Interviewer: The target is an ArnR1-like winged helix-turn-helix domain-containing protein, or one domain of it: MEILIDILKAVAEGKEKPTHIMYRANLSWIRLKKQLNFLLNQELLLEISVDNGTIYKMTPKGKEVLEYFKRLEGELYNKKTKTLPTEVYAHYK

The starting binder is an antibody Fv: VH: QVQLQESGAGLVKPSETLSLTCGVAGGSISSGSWSWIRQPPGKGLEWIGEIYGLRGTYYNPSLKSRVTISVDTSKSQFSLKLSSVTAADTAVYYCARADISRDDYEYFDYWGQGTLVTVSS VL: DIQMTQSPSILSASVGDRVTITCRASQSIGNGLAWYQQKPGKAPTLVIYDASKLQSGVPSRFSGTESGTEFTLTISSLQPDDFATYYCQQGYGFPFTFGQGTKLEIK

Co-folded model of the target and the binder:
Amino acid sequence: MEILIDILKAVAEGKEKPTHIMYRANLSWIRLKKQLNFLLNQELLLEISVDNGTIYKMTPKGKEVLEYFKRLEGELYNKKTKTLPTEVYAHYK
Amino acid sequence: QVQLQESGAGLVKPSETLSLTCGVAGGSISSGSWSWIRQPPGKGLEWIGEIYGLRGTYYNPSLKSRVTISVDTSKSQFSLKLSSVTAADTAVYYCARADISRDDYEYFDYWGQGTLVTVSS
Amino acid sequence: DIQMTQSPSILSASVGDRVTITCRASQSIGNGLAWYQQKPGKAPTLVIYDASKLQSGVPSRFSGTESGTEFTLTISSLQPDDFATYYCQQGYGFPFTFGQGTKLEIK
Repeated sequence: MEILIDILKAVAEGKEKPTHIMYRANLSWIRLKKQLNFLLNQELLLEISVDNGTIYKMTPKGKEVLEYFKRLEGELYNKKTKTLPTEVYAHYK
Repeated sequence: QVQLQESGAGLVKPSETLSLTCGVAGGSISSGSWSWIRQPPGKGLEWIGEIYGLRGTYYNPSLKSRVTISVDTSKSQFSLKLSSVTAADTAVYYCARADISRDDYEYFDYWGQGTLVTVSS
Repeated sequence: DIQMTQSPSILSASVGDRVTITCRASQSIGNGLAWYQQKPGKAPTLVIYDASKLQSGVPSRFSGTESGTEFTLTISSLQPDDFATYYCQQGYGFPFTFGQGTKLEIK
């Protein structure tokens, strides 16, 4: 899951070449290719043939999925996230 | 198991296009990673590029966009075209398979016998 | 590109010798290294993968080790069939790269 999101983030930053995505997401070459294949099958990325290889671009669906993950990430890991008030927290326990 | 066999013209004139085909037997071409690798006489090995399954082609930047790798699944073949050749492109050309069941690294477990292509005027 | 530097370039040895060939990567590649054996006029054949794992059908006198970015191929008791050229290859990064080769010759 985190690997897939790291790839989407790299593409959102403008990394279109697979080697740029690989280094940005800190993946081995074969691991990147497998994850790219999954993202293509889920229609989150497009692959485009160019003269010297392949580049990748985000689909509208991919942008939307990344937005959802960024929102979730913000709720789970941000120390300044909206936590439940103390009284609500006591009710849950 | 998997068997690979290169074919194509062994003599190519400078500035023309080198064209080779690799026949694949004993395995599905649609499920592998298939590479071209070359070796100038008396020298080391250079990876040219690959086709990963049917989805993407990836080429060594050292060849400056002169490379095209394609696949014909109906014939169980993949091909190399190398444009604008010079004497520096004289080499033994191998086709090879990388096992894609691994998650971490890629190695070439099956090789064709190799074919010498000479670039000469 | 990840550079793979082999040493020595040429190694002369006798049957029964223990020999070691070294390959150094210019950056971390994990254990993503293979060793190939190539005899004159033949395609390379895979000997070691994942730095230390023996390919099926390869004699147990072959072994591989790693320390950081330095990798070794060892043949514990050299046999006549082992005189060949050896190449390392990193399988981690793009493009895939090979060492320049080590020719193992009969003394």

Where do they meet?

Designer: The structures and binding effects are all predictions from computer-built interfaces, not measurements. HC and LC mark the binder's heavy and light chains, each numbered sequentially rather than by an antibody scheme.

The site centres on a target helix carrying W29 and the positively charged R31, K33 and K34. Acidic HC residues pair with those charges, while HC Y58, LC F94 and LC F96 lie against target W29. Further along, HC R55 hydrogen-bonds to target N37 and N41.

Interviewer: Is the first candidate, HC E106K, expected to enhance or reduce affinity?

Designer: It is expected to reduce it greatly, so the start remains the working design. This CDR-H3 glutamate forms a salt bridge with target K33. Lysine would plausibly repel that partner, but its modelled placement is too uncertain to describe new contacts.

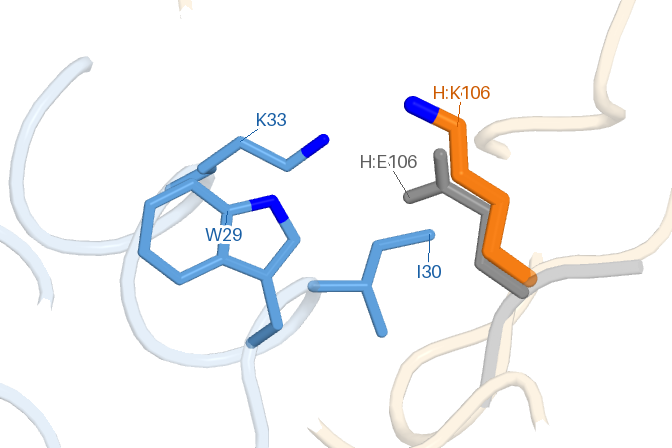
HC E106K with target W29, I30 and K33, showing the old side chain in gray, the new in orange and target residues in blue. The close-ups each come from a single predicted structure, whose polar contacts are dashed; the text counts only contacts that most of the models share.

Interviewer: How does HC G56S bind compared with the working design?

Designer: Much more tightly, by prediction, and the edit is carried forward. The CDR-H2 glycine only grazes target E47, on a strand, whereas serine hydrogen-bonds to it. A hydroxyl suits that carboxylate, and the bond apparently outweighs lost packing between LC Y92 and target L27.

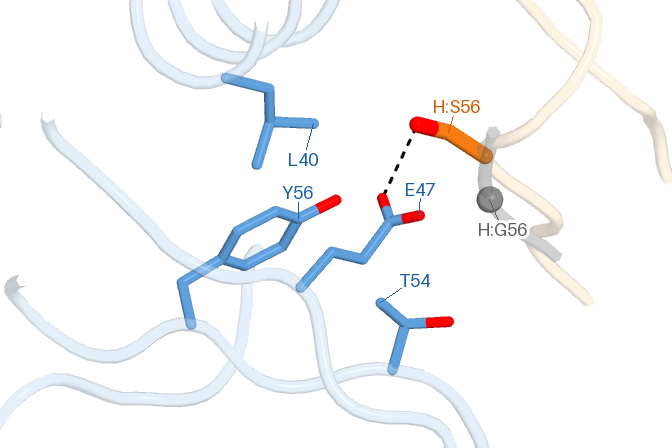
HC G56S with target L40, E47, T54 and Y56.

Interviewer: Does HC D103S bind less well than the working design?

Designer: Yes, it is predicted to bind far less well and is dropped. The CDR-H3 aspartate has a salt bridge to target K34 and backbone hydrogen bonds with target S28 and R31. Serine, shorter and uncharged, merely brushes target I30 and K34. HC R102 also loses its bond to target K34, and HC E106 its packing against target I30, although HC I100 gains contact with target K34.

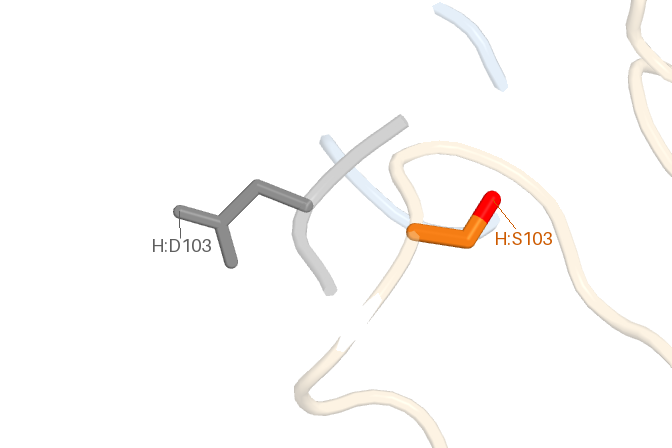
HC D103S, with the old binder overlaid on the new pose and no target residue near enough to draw.

Interviewer: Does HC R102F make the binder stickier?

Designer: No, far less sticky in the model, so arginine stays. Either residue makes a backbone hydrogen bond to target K34, but with phenylalanine, neighbouring HC D103 loses its salt bridge to that lysine. The bulky ring may disturb how the loop presents the aspartate.

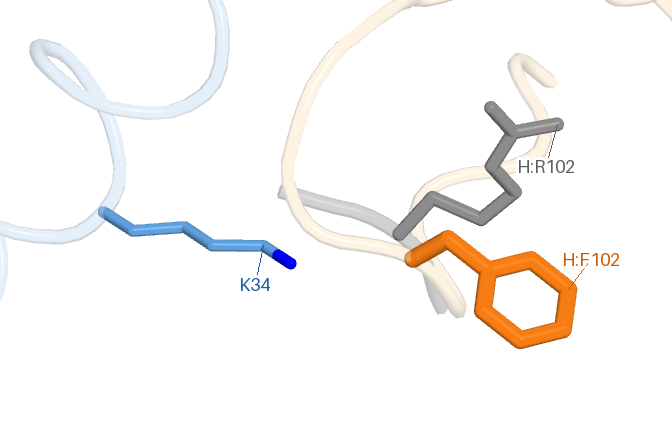
HC R102F with target K34.

Interviewer: Does HC Y58F reduce the binder's hold on the target?

Designer: Yes, the predicted hold is greatly reduced, and tyrosine stays. Both rings rest against target P18, W29 and K33 from CDR-H2, but phenylalanine lacks the hydroxyl that bonds to target Y56. With the packing preserved, that missing bond is the likely cause.

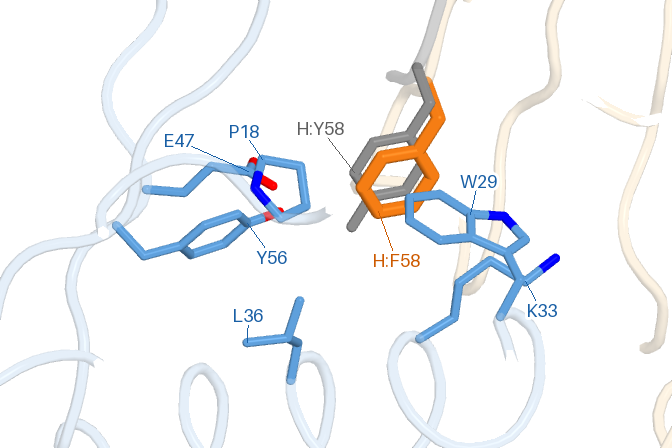
HC Y58F with target P18, W29, K33, L36, E47 and Y56.

Interviewer: What is the predicted binding consequence of HC Y105E?

Designer: Decline. The edit is left out. Tyrosine and glutamate both make only glancing contact with target I30, but adjacent HC D104 loses its backbone hydrogen bond to target S28. Another negative charge in this acidic stretch of CDR-H3 may shift the loop.

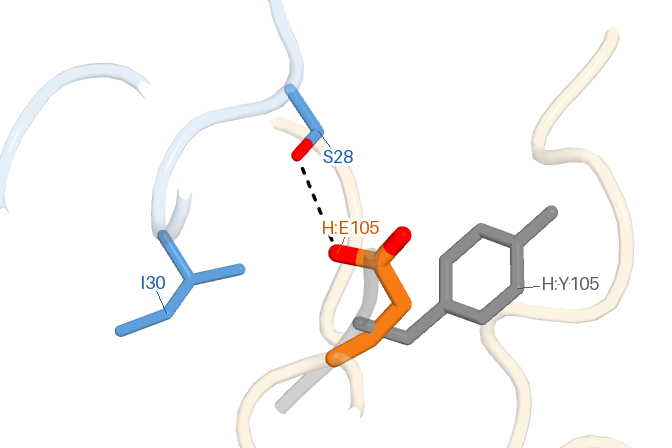
HC Y105E with target S28 and I30.

Interviewer: Should we expect HC Y52W + HC D103S to enhance or reduce affinity?

Designer: A large reduction is expected, so neither is kept. In CDR-H2, tryptophan retains tyrosine's packing against target K33 and K34 but loses target N37. Serine again gives up the aspartate's salt bridge and backbone bonds, with the same losses at HC R102 and HC E106, though HC D104 gains contact with target R31. Since HC D103S is so damaging alone, tryptophan's share is unclear.

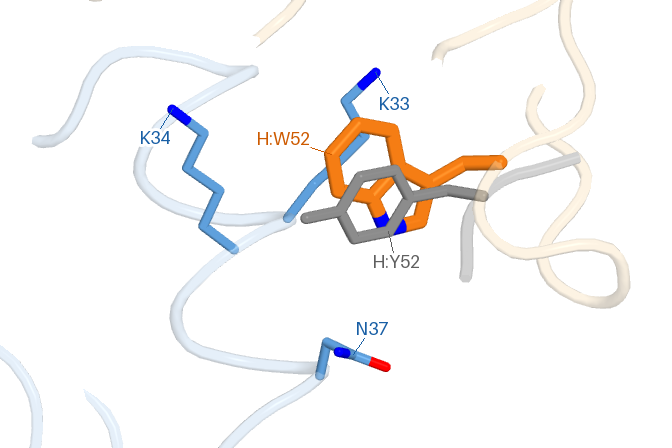
HC Y52W with target K33, K34 and N37.

Interviewer: How does binding with HC G53N compare with the working design?

Designer: It is predicted to be tighter, and the edit joins HC G56S. Glycine scarcely reaches target N37 from CDR-H2, while asparagine hydrogen-bonds to it. Amides pair well because each can donate and accept. That seems to outweigh losing the HC S33 hydrogen bond to target K33 and HC Y52 packing against target K34.

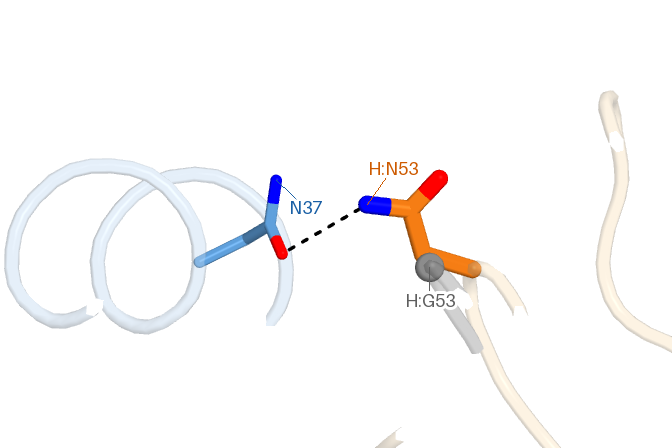
HC G53N with target N37.

Interviewer: Does the candidate HC S33D + LC F94P bind less well?

Designer: No, it is computed to bind better, and both edits enter the working design. In CDR-H1, aspartate turns a marginal contact with target K33 into a salt bridge. In CDR-L3, proline sits against target T19 and W29, as phenylalanine does.

Nearby, HC Y52 trades packing against target N37 for target W29 and bonds to target Y56, while HC N53 bonds to the backbone of target K33. HC E50 and HC Y58 stop packing against that lysine. The charge pairing is an attractive explanation, but neither edit appears alone, so neither can take the credit.

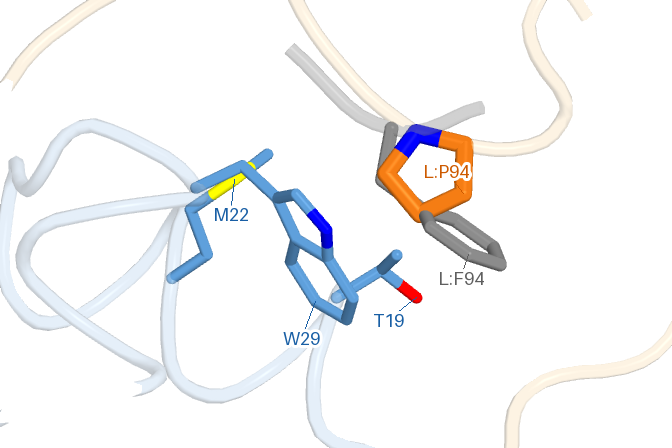
LC F94P with target T19, M22 and W29.

Interviewer: Is the binder stickier with HC S101W?

Designer: No, it is predicted to be about equally sticky, so serine stays. Both residues only skim target K34 from CDR-H3. The large ring apparently finds no useful surface to cover.

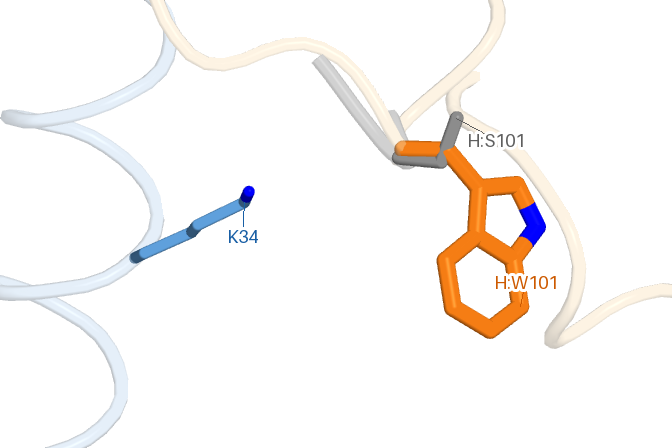
HC S101W with target K34.

Interviewer: Does LC P94Q loosen the binder's hold?

Designer: Yes, the modelled hold is much weaker, and proline stays. Glutamine keeps contact with target W29 but loses target T19, and HC D103 no longer packs against target R31. A flexible polar chain probably fits this patch less well than a nonpolar ring such as proline or phenylalanine.

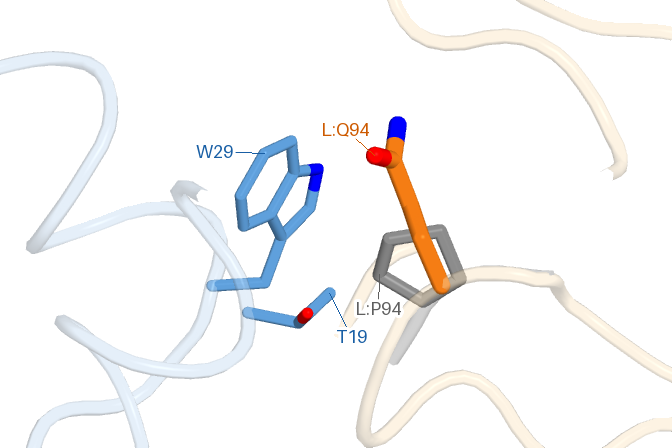
LC P94Q with target T19 and W29.

Interviewer: What verdict describes the predicted effect of HC N53Q + HC R55Y on binding?

Designer: Decline. Neither is carried forward. Glutamine preserves asparagine's bond to the target K33 backbone and its packing against target N37. Tyrosine forfeits arginine's hydrogen bonds to target N37 and N41 and its contact with target L40, and only brushes target E47 and T54. Elsewhere, HC Y58 gains a bond to target T19, and HC D103 loses packing against target R31. The contacts suggest that losing the long, hydrogen-donating arginine is the cost, but the pairing leaves that unproven.

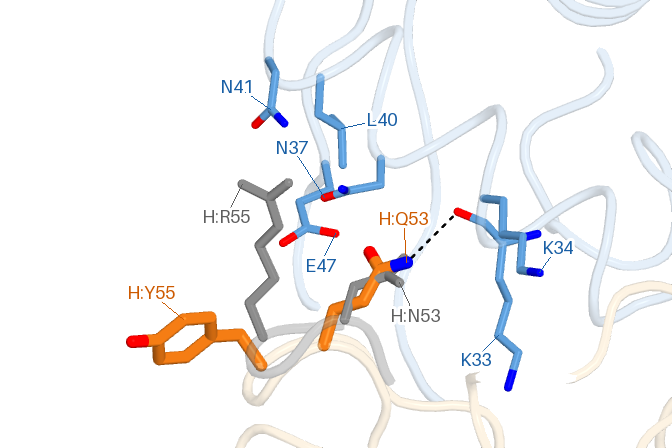
HC N53Q + HC R55Y with target K33, K34, N37, L40, N41 and E47.

Interviewer: Is HC T57F + HC R102G expected to raise or lower affinity?

Designer: It is expected to do neither appreciably, so the working design stands. In CDR-H2, phenylalanine loses threonine's side-chain bond to target T54 but keeps the backbone bonding. Glycine keeps the backbone bond to target K34, and HC Y58 gains a bond to target T19. The trouble with HC R102F may therefore be the added ring more than the missing arginine, although these paired edits could offset each other.

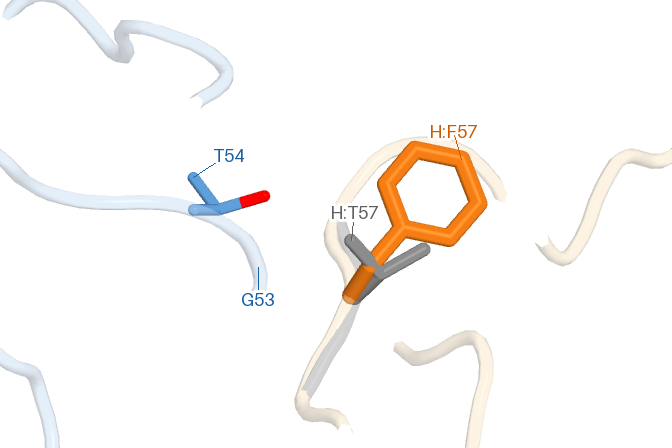
HC T57F with target G53 and T54.

Interviewer: How does HC E106Q bind relative to the working design?

Designer: About as tightly, by prediction, and glutamate stays. Its salt bridge to target K33 and hydrogen bond to target W29 give way to a hydrogen bond with target K33 and packing against target I30. A neutral amide can still partner lysine, as a positive side chain would struggle to do. With HC D33 and HC E50 present, the charge here may be dispensable.

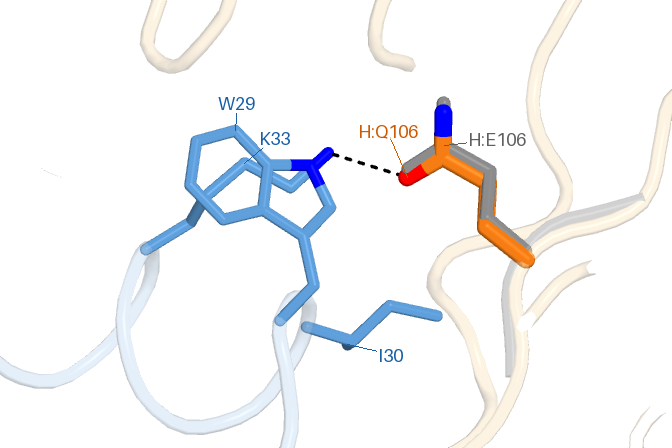
HC E106Q with target W29, I30 and K33.

Interviewer: Does HC Y52D bind the target less well?

Designer: Yes, far less well in the prediction, so it is dropped. Tyrosine lies against target W29 and K33 and bonds to target Y56, whereas aspartate hardly reaches target K33. HC N53 loses its contacts too, and HC Y58 leaves target T19. In exchange, HC Y58 picks up target K33 and Y56, and HC L54 meets target N37. Even beside a lysine, charge seems a poor substitute for the ring's reach and surface.

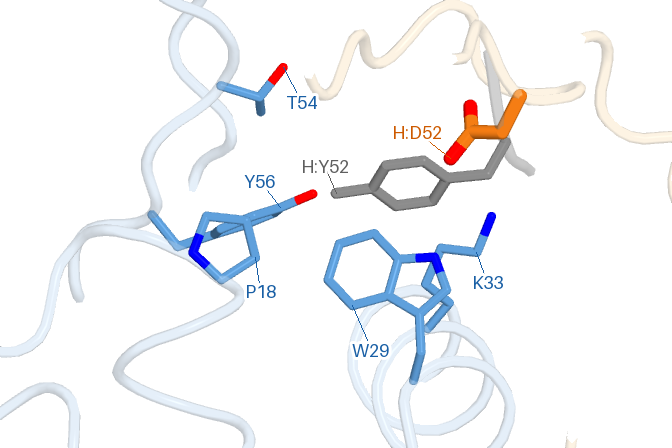
HC Y52D with target P18, W29, K33, T54 and Y56.

Interviewer: Which candidate ranks best overall?

Designer: The one carrying HC S33D + HC G53N + HC G56S + LC F94P, predicted to bind far better than the start, with a confidently modelled interface: VH: QVQLQESGAGLVKPSETLSLTCGVAGGSISSGDWSWIRQPPGKGLEWIGEIYNLRSTYYNPSLKSRVTISVDTSKSQFSLKLSSVTAADTAVYYCARADISRDDYEYFDYWGQGTLVTVSS VL: DIQMTQSPSILSASVGDRVTITCRASQSIGNGLAWYQQKPGKAPTLVIYDASKLQSGVPSRFSGTESGTEFTLTISSLQPDDFATYYCQQGYGPPFTFGQGTKLEIK

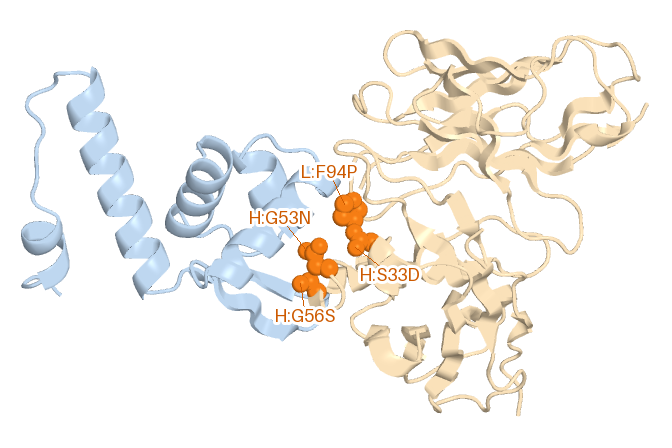
The whole final complex, with the target pale blue, the binder pale orange and side chains that differ from the start as orange spheres.

Interviewer: What does this target want from a binder?

Designer: The predictions favor acids facing its basic helix: HC D103 for target R31 and K34, and HC D33 and HC E50 for target K33, supported by glutamate or glutamine at HC 106. Around target W29 they favor rings, with tyrosines at HC 52 and HC 58, proline at LC 94 and phenylalanine at LC 96. HC E50 and LC F96 are never varied, so their case rests on contacts alone.

They also favor hydrogen-bonding side chains along CDR-H2: HC N53 and HC R55 toward the target helix, and HC S56 toward target E47. The backbones of HC T57 and HC Y59 extend the interface to target T54 and N52.

They argue against lysine at HC 106, serine at HC 103, phenylalanine at HC 102, another acid at HC 105, glutamine at LC 94, and removing the HC Y52 ring or HC Y58 hydroxyl. Extra bulk at HC 101 brings no predicted gain.